Side-chain changes in a minibinder for a phosphotyrosine protein phosphatase I domain

The target is a phosphotyrosine protein phosphatase I domain-containing protein from the Parcubacteria group.

Target sequence: MDLKTVLVVCNGNIHRSVIAEFCLNKALEEMNLSKRLIAISRGLQGTLGTALPRGRNLCDYPLEWSLSSPVLDEIGIDISSHCVTLIDISVVEKASLILAMDRAVLVGKSNSLFRQFSKYSYKMRLFRELEGRPEDVPDCFGSSDATLHRHVIRLISTISKGRIDALIAYTGLFEGFR

Starting binder sequence: MSKMERFARAFREALGGGSADEQVEAIVEAFEDILGDESDYTREELEELVRDTWNHSKNREQAFEALSYILNALLS

Structure prediction before any mutation:
């Protein structure tokens, strides 16, 4: 009886979804839920014949790293162990809940969760739905705006820390208790 | 009446259809009516999405919740 998973998805699996994975898992561990529920993250870029991301981790992008790492330090998150991983059907089938960082990941016509995995649409939501808002986590990748990078990272952190109750409800973690 | 309220009504009316194919067709028509030209999805793409959601939801309540979410995401 099983560890449930939450799958968090952005395009590149470099920035937003990785930070969300680590923030969610930190919050789950603090609540003593890490033996019941774990977050994992995946990317769409590189699927459907598209080009892979150029780097494998946020630290491979000097500009973005310089803007993000101080904020990651402030919130106590170390993403250095992460390596870009593409989404596939096996992780989609396994996930109890799938969270898209933005609408383009969820419904984009050329490459999206709805385009590739429509049979699992019943368990797909936007990440910010955890706070009750069907809105995007802004994509700050490529921006030199330090305020934007700080805003995005702290938004993800605040939701992850404060809304584990919503995560539990959406995953049905305690439903069907055996 | 809001677009999501219109969908809720259309969904309930679709349940009165005789077959699953008729129910799915009614829901797709509701999607098209509510979305108008706001979505890049073709009718065929909408039908696939609606049908997959209908067929893979565990019950009608989950189907309604999922279809409502999809419609709202497409409206954004």
């Amino acid at each position: 009886m099983d560890l449930k998973t939450v799958l968090v998805v952005c395009n590149g699996n470099i920035h937003r979804s990785v930070i969300a994975e680590f923030c969610l898992n930190k919050a789950l561990e603090e609540m003593n839920l890490s033996k019941r529920l774990i977050a994992i993250s995946r990317g769409l870029q590189g699927t459907l014949g598209t080009a892979l991301p150029r780097g494998r981790n946020l630290c491979d992008y000097p500009l973005e790293w310089s803007l993000s790492s101080p904020v990651l330090d402030e919130i106590g998150i170390d993403i250095s162990s992460h390596c870009v991983t593409l989404i596939d059907i096996s992780v989609v089938e396994k996930a109890s809940l799938i969270l898209a960082m933005d609408r383009a990941v969820l419904v984009g016509k050329s490459n999206s969760l709805f385009r590739q995995f429509s049979k699992y649409s019943y368990k797909m939501r936007l990440f910010r739905e955890l706070e009750g808002r069907p809105e995007d986590v802004p994509d700050c990748f490529g921006s030199s705006d330090a305020t934007l990078h700080r805003h995005v990272i702290r938004l993800i952190s605040t939701i992850s820390k404060g809304r584990i109750d919503a995560l539990i409800a959406y995953t049905g973690l305690f439903e069907g208790f055996r | 009446m809001s677009k999501m309220e219109r969908f809720a009504r259309a969904f309930r009316e679709a349940l009165g259809g005789g077959s699953a194919d008729e129910q799915v067709e009614a829901i797709v028509e509701a999607f098209e009516d509510i979305l108008g030209d706001e979505s890049d999805y073709t009718r065929e793409e909408l039908e696939e999405l609606v049908r997959d959601t209908w067929n893979h939801s565990k019950n009608r309540e989950q189907a309604f919740e999922a279809l409502s979410y999809i419609l709202n995401a497409l409206l954004s």

All structures and effects described here are computed predictions, not experimental measurements.

The first variant carries K58R, at a binder loop position with no steady target contact. It is predicted to engage the target more tightly than the starting sequence does, and it becomes the parent sequence. R58 makes no steady contact either. Elsewhere, binder Y41 gains contacts with target G108 and K109, and binder Y69 with target L106, while binder H56 leaves target Y122. Any benefit is presumably indirect.

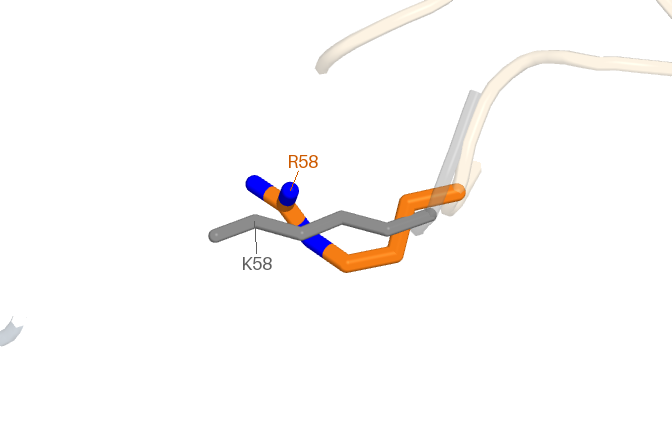
Binder change K58R, with the old side chain gray and the new one orange; target residues, blue in these close-ups, are too distant to appear. Each close-up shows one of several predicted models, with close polar atoms joined by dashes; the discussion ignores those that don't recur across predictions.

L49M+D52G+A73M alters two binder helices. In helix 3, L49 rests against target F114 and S118, and D52 hydrogen-bonds to target S118 and touches K119; in helix 4, A73 touches target V107. With these changes in place, predicted binding is stronger than for the parent sequence, and all three are carried forward. M49 keeps the leucine's partners, G52 makes little contact, and M73 reaches target L106, F114 and L126. The binder shifts, its D40 and Y41 engaging target R115 and its E48 taking over the bond to target S118. Methionine filling a hydrophobic patch is a plausible explanation, but no change is tested alone.

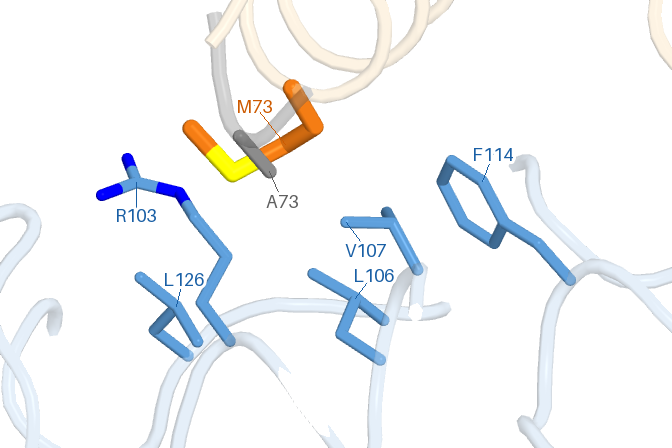
Binder change A73M with target R103, L106, V107, F114 and L126.

The next variant is D40E+E48Q+Q62M. Binder D40 forms a salt bridge with target K109 and a backbone hydrogen bond to R115, binder E48 bonds to target S118 and lies against K119, and binder Q62 touches target L173. Neither variant nor parent is predicted to be the better binder, so the parent stays. E40 preserves the aspartate's interactions, Q48 keeps its packing without the hydrogen bond, and M62 has no steady partner. The lost contacts appear to matter little.

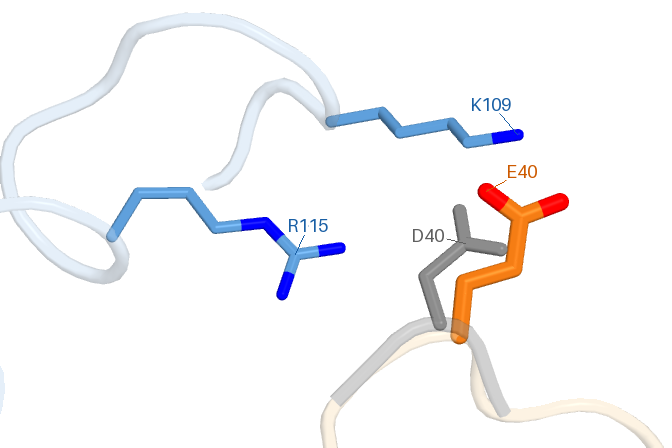
Binder change D40E with target K109 and R115.

I70K replaces a helix 4 isoleucine that sits against target F114 and S121. The change is predicted to be very harmful to binding and is dropped. K70 hydrogen-bonds to the backbone of target S121 but leaves F114. Binder M73 also loses target F114, and binder T53 and A66 lose target Y122. A new hydrogen bond probably cannot repay the cost of putting a charge into a hydrophobic cluster.

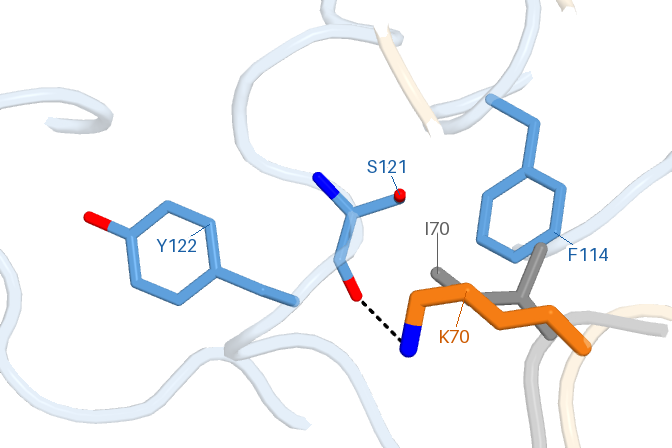
Binder change I70K with target F114, S121 and Y122.

E48Q+Q62E+Y69Q changes the binder's partners for target S118 and L173, together with Y69 in helix 4. This tyrosine lies against target R125 and E129 and hydrogen-bonds to E129 and the L126 backbone. The variant is predicted to engage the target less tightly than the parent does and is set aside. Q48 loses its hydrogen bond, E62 has no steady contact, and Q69 only grazes target R125 and E129. Since E48Q was tolerated earlier, the missing tyrosine is the likeliest cause, though Q62E may contribute.

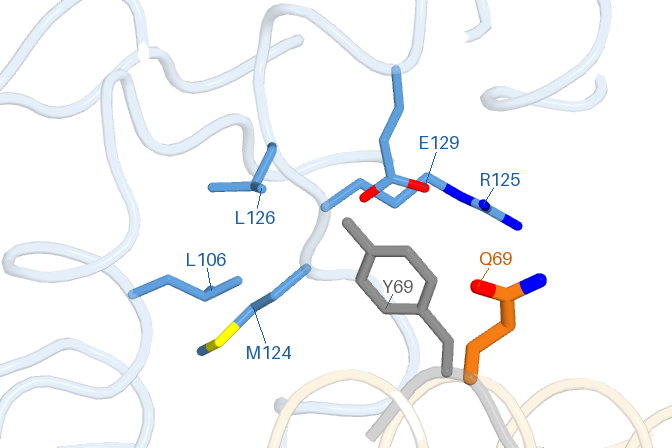
Binder change Y69Q with target L106, M124, R125, L126 and E129.

A66S adds a hydroxyl to a helix 4 residue that touches target Y122. With it in place, computed binding is about the same as for the parent, which is retained. S66 keeps the contact and gains no hydrogen bond, so either small side chain seems to fit.

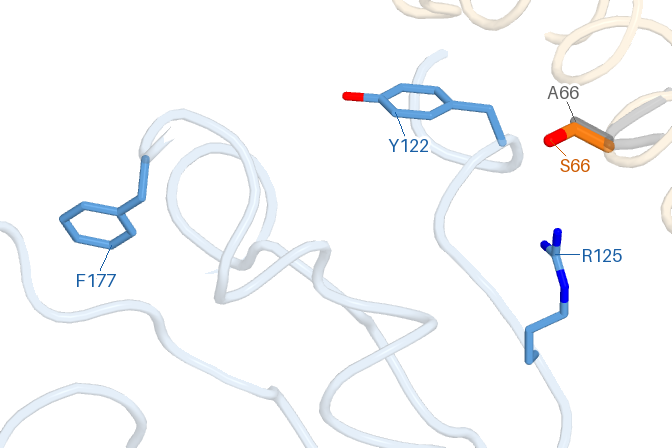
Binder change A66S with target Y122, R125 and F177.

Y69L alone replaces the binder tyrosine that meets target R125, L126 and E129. Of the two sequences, the parent is predicted to be by far the better binder, and it stays. L69 merely brushes target R125, the hydrogen bonds disappear, and binder A66 loses target Y122. The site seems to need both tyrosine's broad ring and its hydroxyl at the tip, a combination that neither leucine nor glutamine offers.

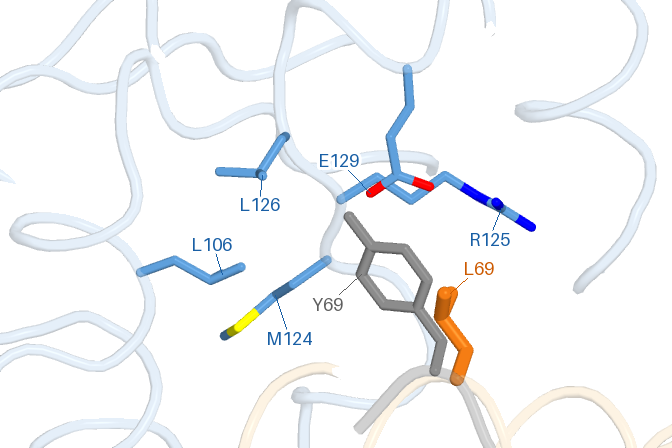
Binder change Y69L with target L106, M124, R125, L126 and E129.

E48Q+Q62E+L74K again alters the binder residues facing target S118 and L173, now along with L74, which rests on target F114. The combination is predicted to harm binding and is not kept. Q48 retains its hydrogen bond this time, E62 lacks a steady partner, and K74 leaves target F114 and hardly reaches V107. Binder D40 and Y41 also lose some contact with target K109 and V107. Lysine may suit this hydrophobic surface poorly, but its effect cannot be separated from that of Q62E.

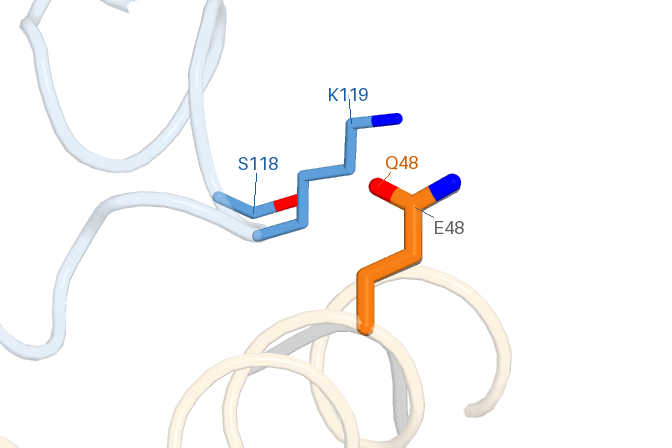
Binder change E48Q with target S118 and K119.

Y41M replaces a binder loop tyrosine that hydrogen-bonds to the backbone of target V107 and lies against F114 and R115. The binder bearing it is predicted to engage the target about as tightly as the parent does, and the parent continues. M41 keeps only target R115, while binder M49 gains target S121. Despite its extensive contacts, this tyrosine appears dispensable.

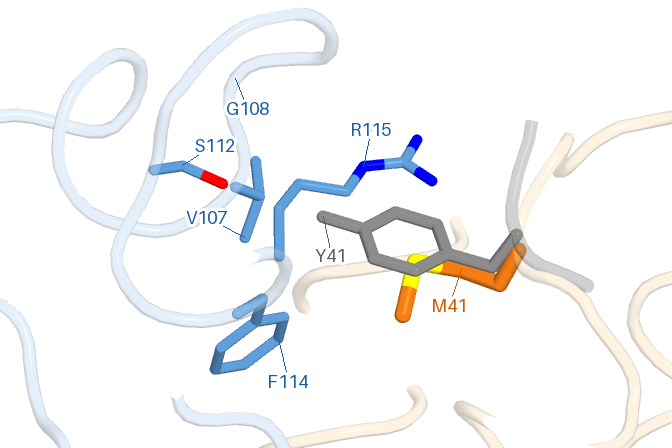
Binder change Y41M with target V107, G108, S112, F114 and R115.

D40E, now on its own, lengthens the binder aspartate that pairs with target K109 and bonds through its backbone to R115. Predicted binding is about the same as for the parent, so the change is not adopted. E40 keeps the packing and the backbone bond but here lacks the salt bridge. That ion pair probably adds little, as is common for charges on flexible loops.

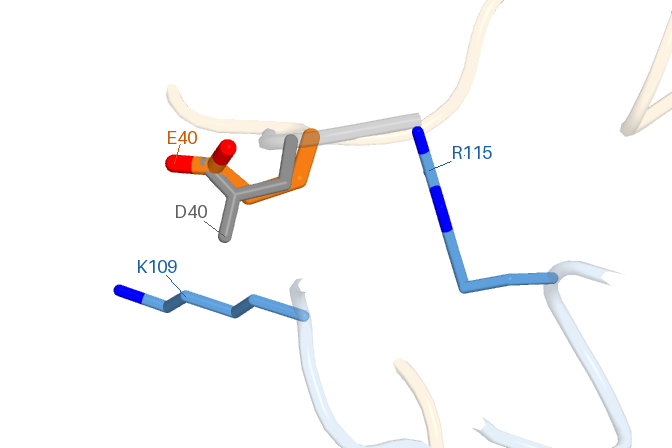
Binder change D40E with target K109 and R115.

T53V+A66V+Y69L changes two binder residues that touch target Y122, plus the tyrosine bonded to target L126 and E129. The parent is predicted to be much the better binder and is kept. The variant cannot be placed reliably on the target, so its contacts are unknown. Y69L alone is already very costly, which leaves the role of the valines unresolved.

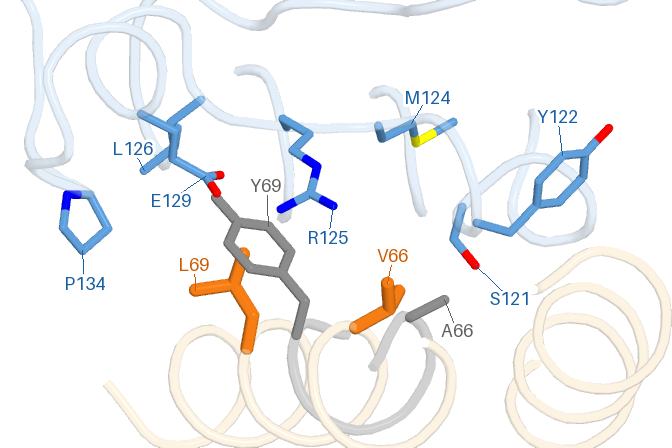
Binder changes Y69L and A66V with target S121, Y122, M124, R125, L126, E129 and P134.

Y41Q+M49R+Y69Q replaces the binder residues facing target V107, F114 and R115 (Y41), F114 and S118 (M49), and R125, L126 and E129 (Y69). The set is predicted to be severely harmful to binding and is discarded. Both glutamines make only faint contact. R49 keeps the methionine's partners, adds target S121 and bonds to the F114 backbone, but brings its positive charge near target R115. Repulsion may therefore compound the loss of Y69.

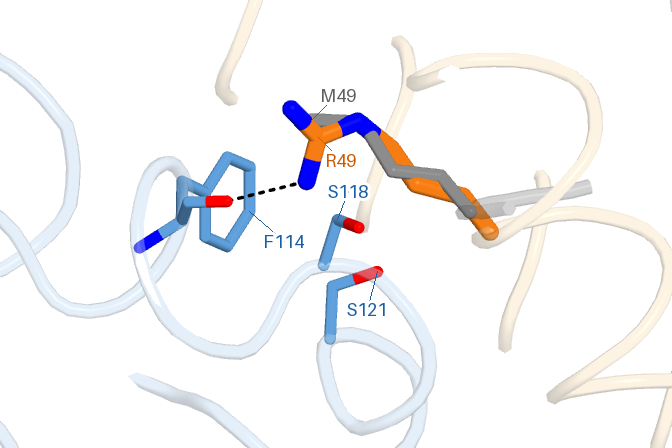
Binder change M49R with target F114, S118 and S121.

Y41E puts an acid in place of the binder tyrosine next to target V107, F114 and R115. This variant is expected to engage the target about as tightly as the parent, which remains in use. E41 touches only target F114. Binder E45 gains target F114 and S118, binder E48 loses packing against S118, and binder M73 trades target F114 for V107. These adjustments may offset one another.

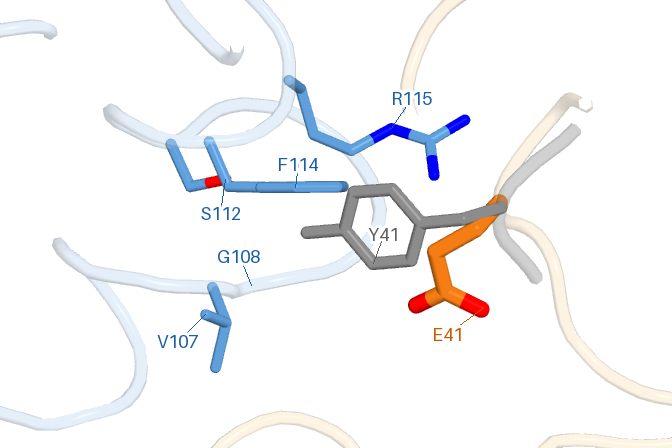
Binder change Y41E with target V107, G108, S112, F114 and R115.

A63R enlarges a helix 4 residue with no steady target contact. With it in place, modelled binding is about the same, and the parent stands. R63 finds no lasting partner either, which probably explains why its size and charge are tolerated.

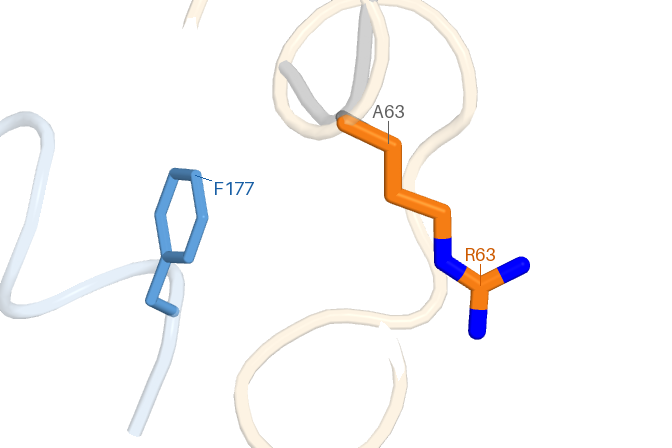
Binder change A63R with target F177.

D40R+M49E+A63L changes the binder acid beside target K109 and R115, the methionine on target F114 and S118, and the noncontacting alanine. The parent is predicted to be the far better binder and is retained. No dependable bound arrangement emerges for the variant. Arginine could be repelled by the target's basic residues, and glutamate could be costly beside its F114, but these explanations cannot be told apart.

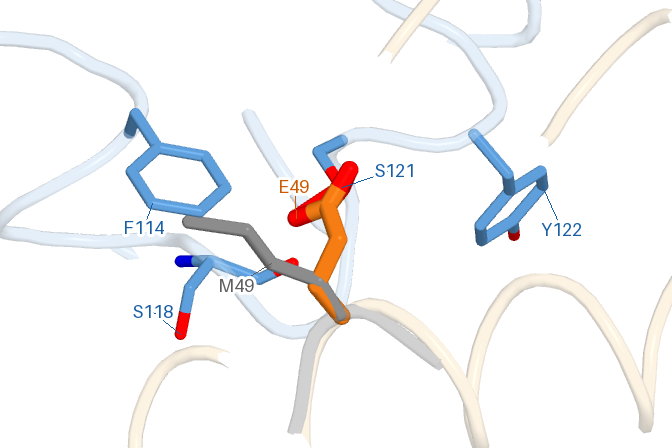
Binder change M49E with target F114, S118, S121 and Y122.

Y41D+A66M+M73H replaces the binder tyrosine near target V107, F114 and R115, the alanine against target Y122, and the methionine on target L106, F114 and L126. The changes are predicted to harm binding greatly and are not carried forward. D41 forms a salt bridge with target R115, and M66 still touches Y122. H73 keeps target L106 and L126 and adds V107 and a backbone bond to R103, but loses F114. Because position 41 tolerates glutamate, the likelier causes are polar histidine in the hydrophobic patch or added bulk at 66.

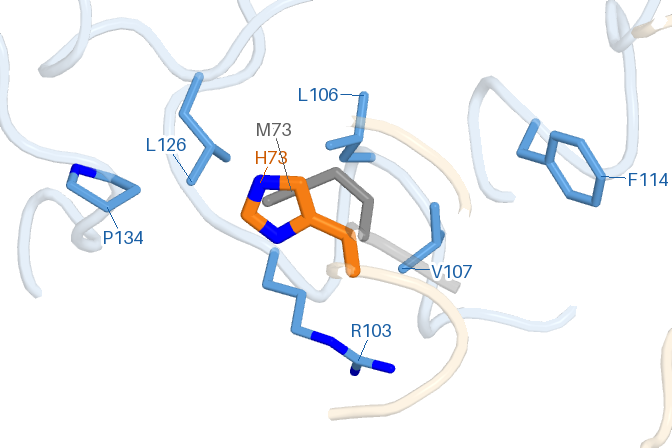
Binder change M73H with target R103, L106, V107, F114, L126 and P134.

The best design overall carries L49M+D52G+K58R+A73M. It is predicted to bind far better than the starting sequence, with a confidently modelled interface.

Final binder sequence: MSKMERFARAFREALGGGSADEQVEAIVEAFEDILGDESDYTREELEEMVRGTWNHSRNREQAFEALSYILNMLLS

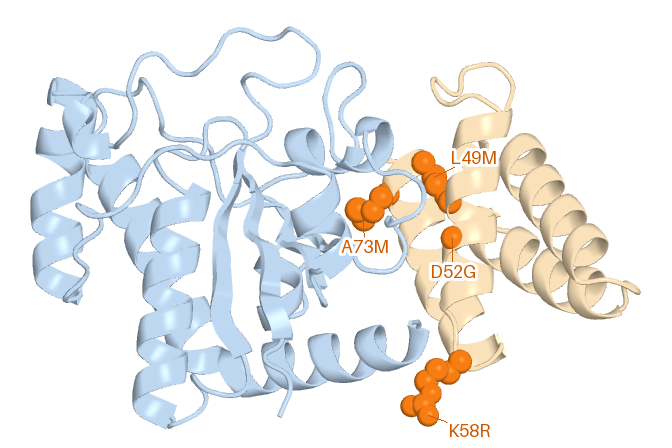
The final complex, with the target pale blue, the binder pale orange and side chains that differ from the start as orange spheres.

The predictions favor a binder that covers target F114 and its neighbors L106 and L126 with hydrophobic side chains, supplied here by M49, I70, M73 and L74. They also favor tyrosine at binder position 69, lying along target R125 and hydrogen-bonding to E129 and the L126 backbone. The evidence is clearest for Y69 and I70, where single replacements are very costly. At binder 49, 73 and 74, charged or polar residues also look best avoided, though they appear only in combinations.

A small residue, alanine or serine, suits binder position 66 against target Y122. Either acid serves at binder 40 near target K109 and R115, while positive charge at 40 or 49 is suspect. Binder positions 41 and 63, and probably 48, allow more freedom. Throughout, the predictions favor preserving the hydrophobic cluster and the bonded Y69 over adding hydrogen bonds or salt bridges at their expense.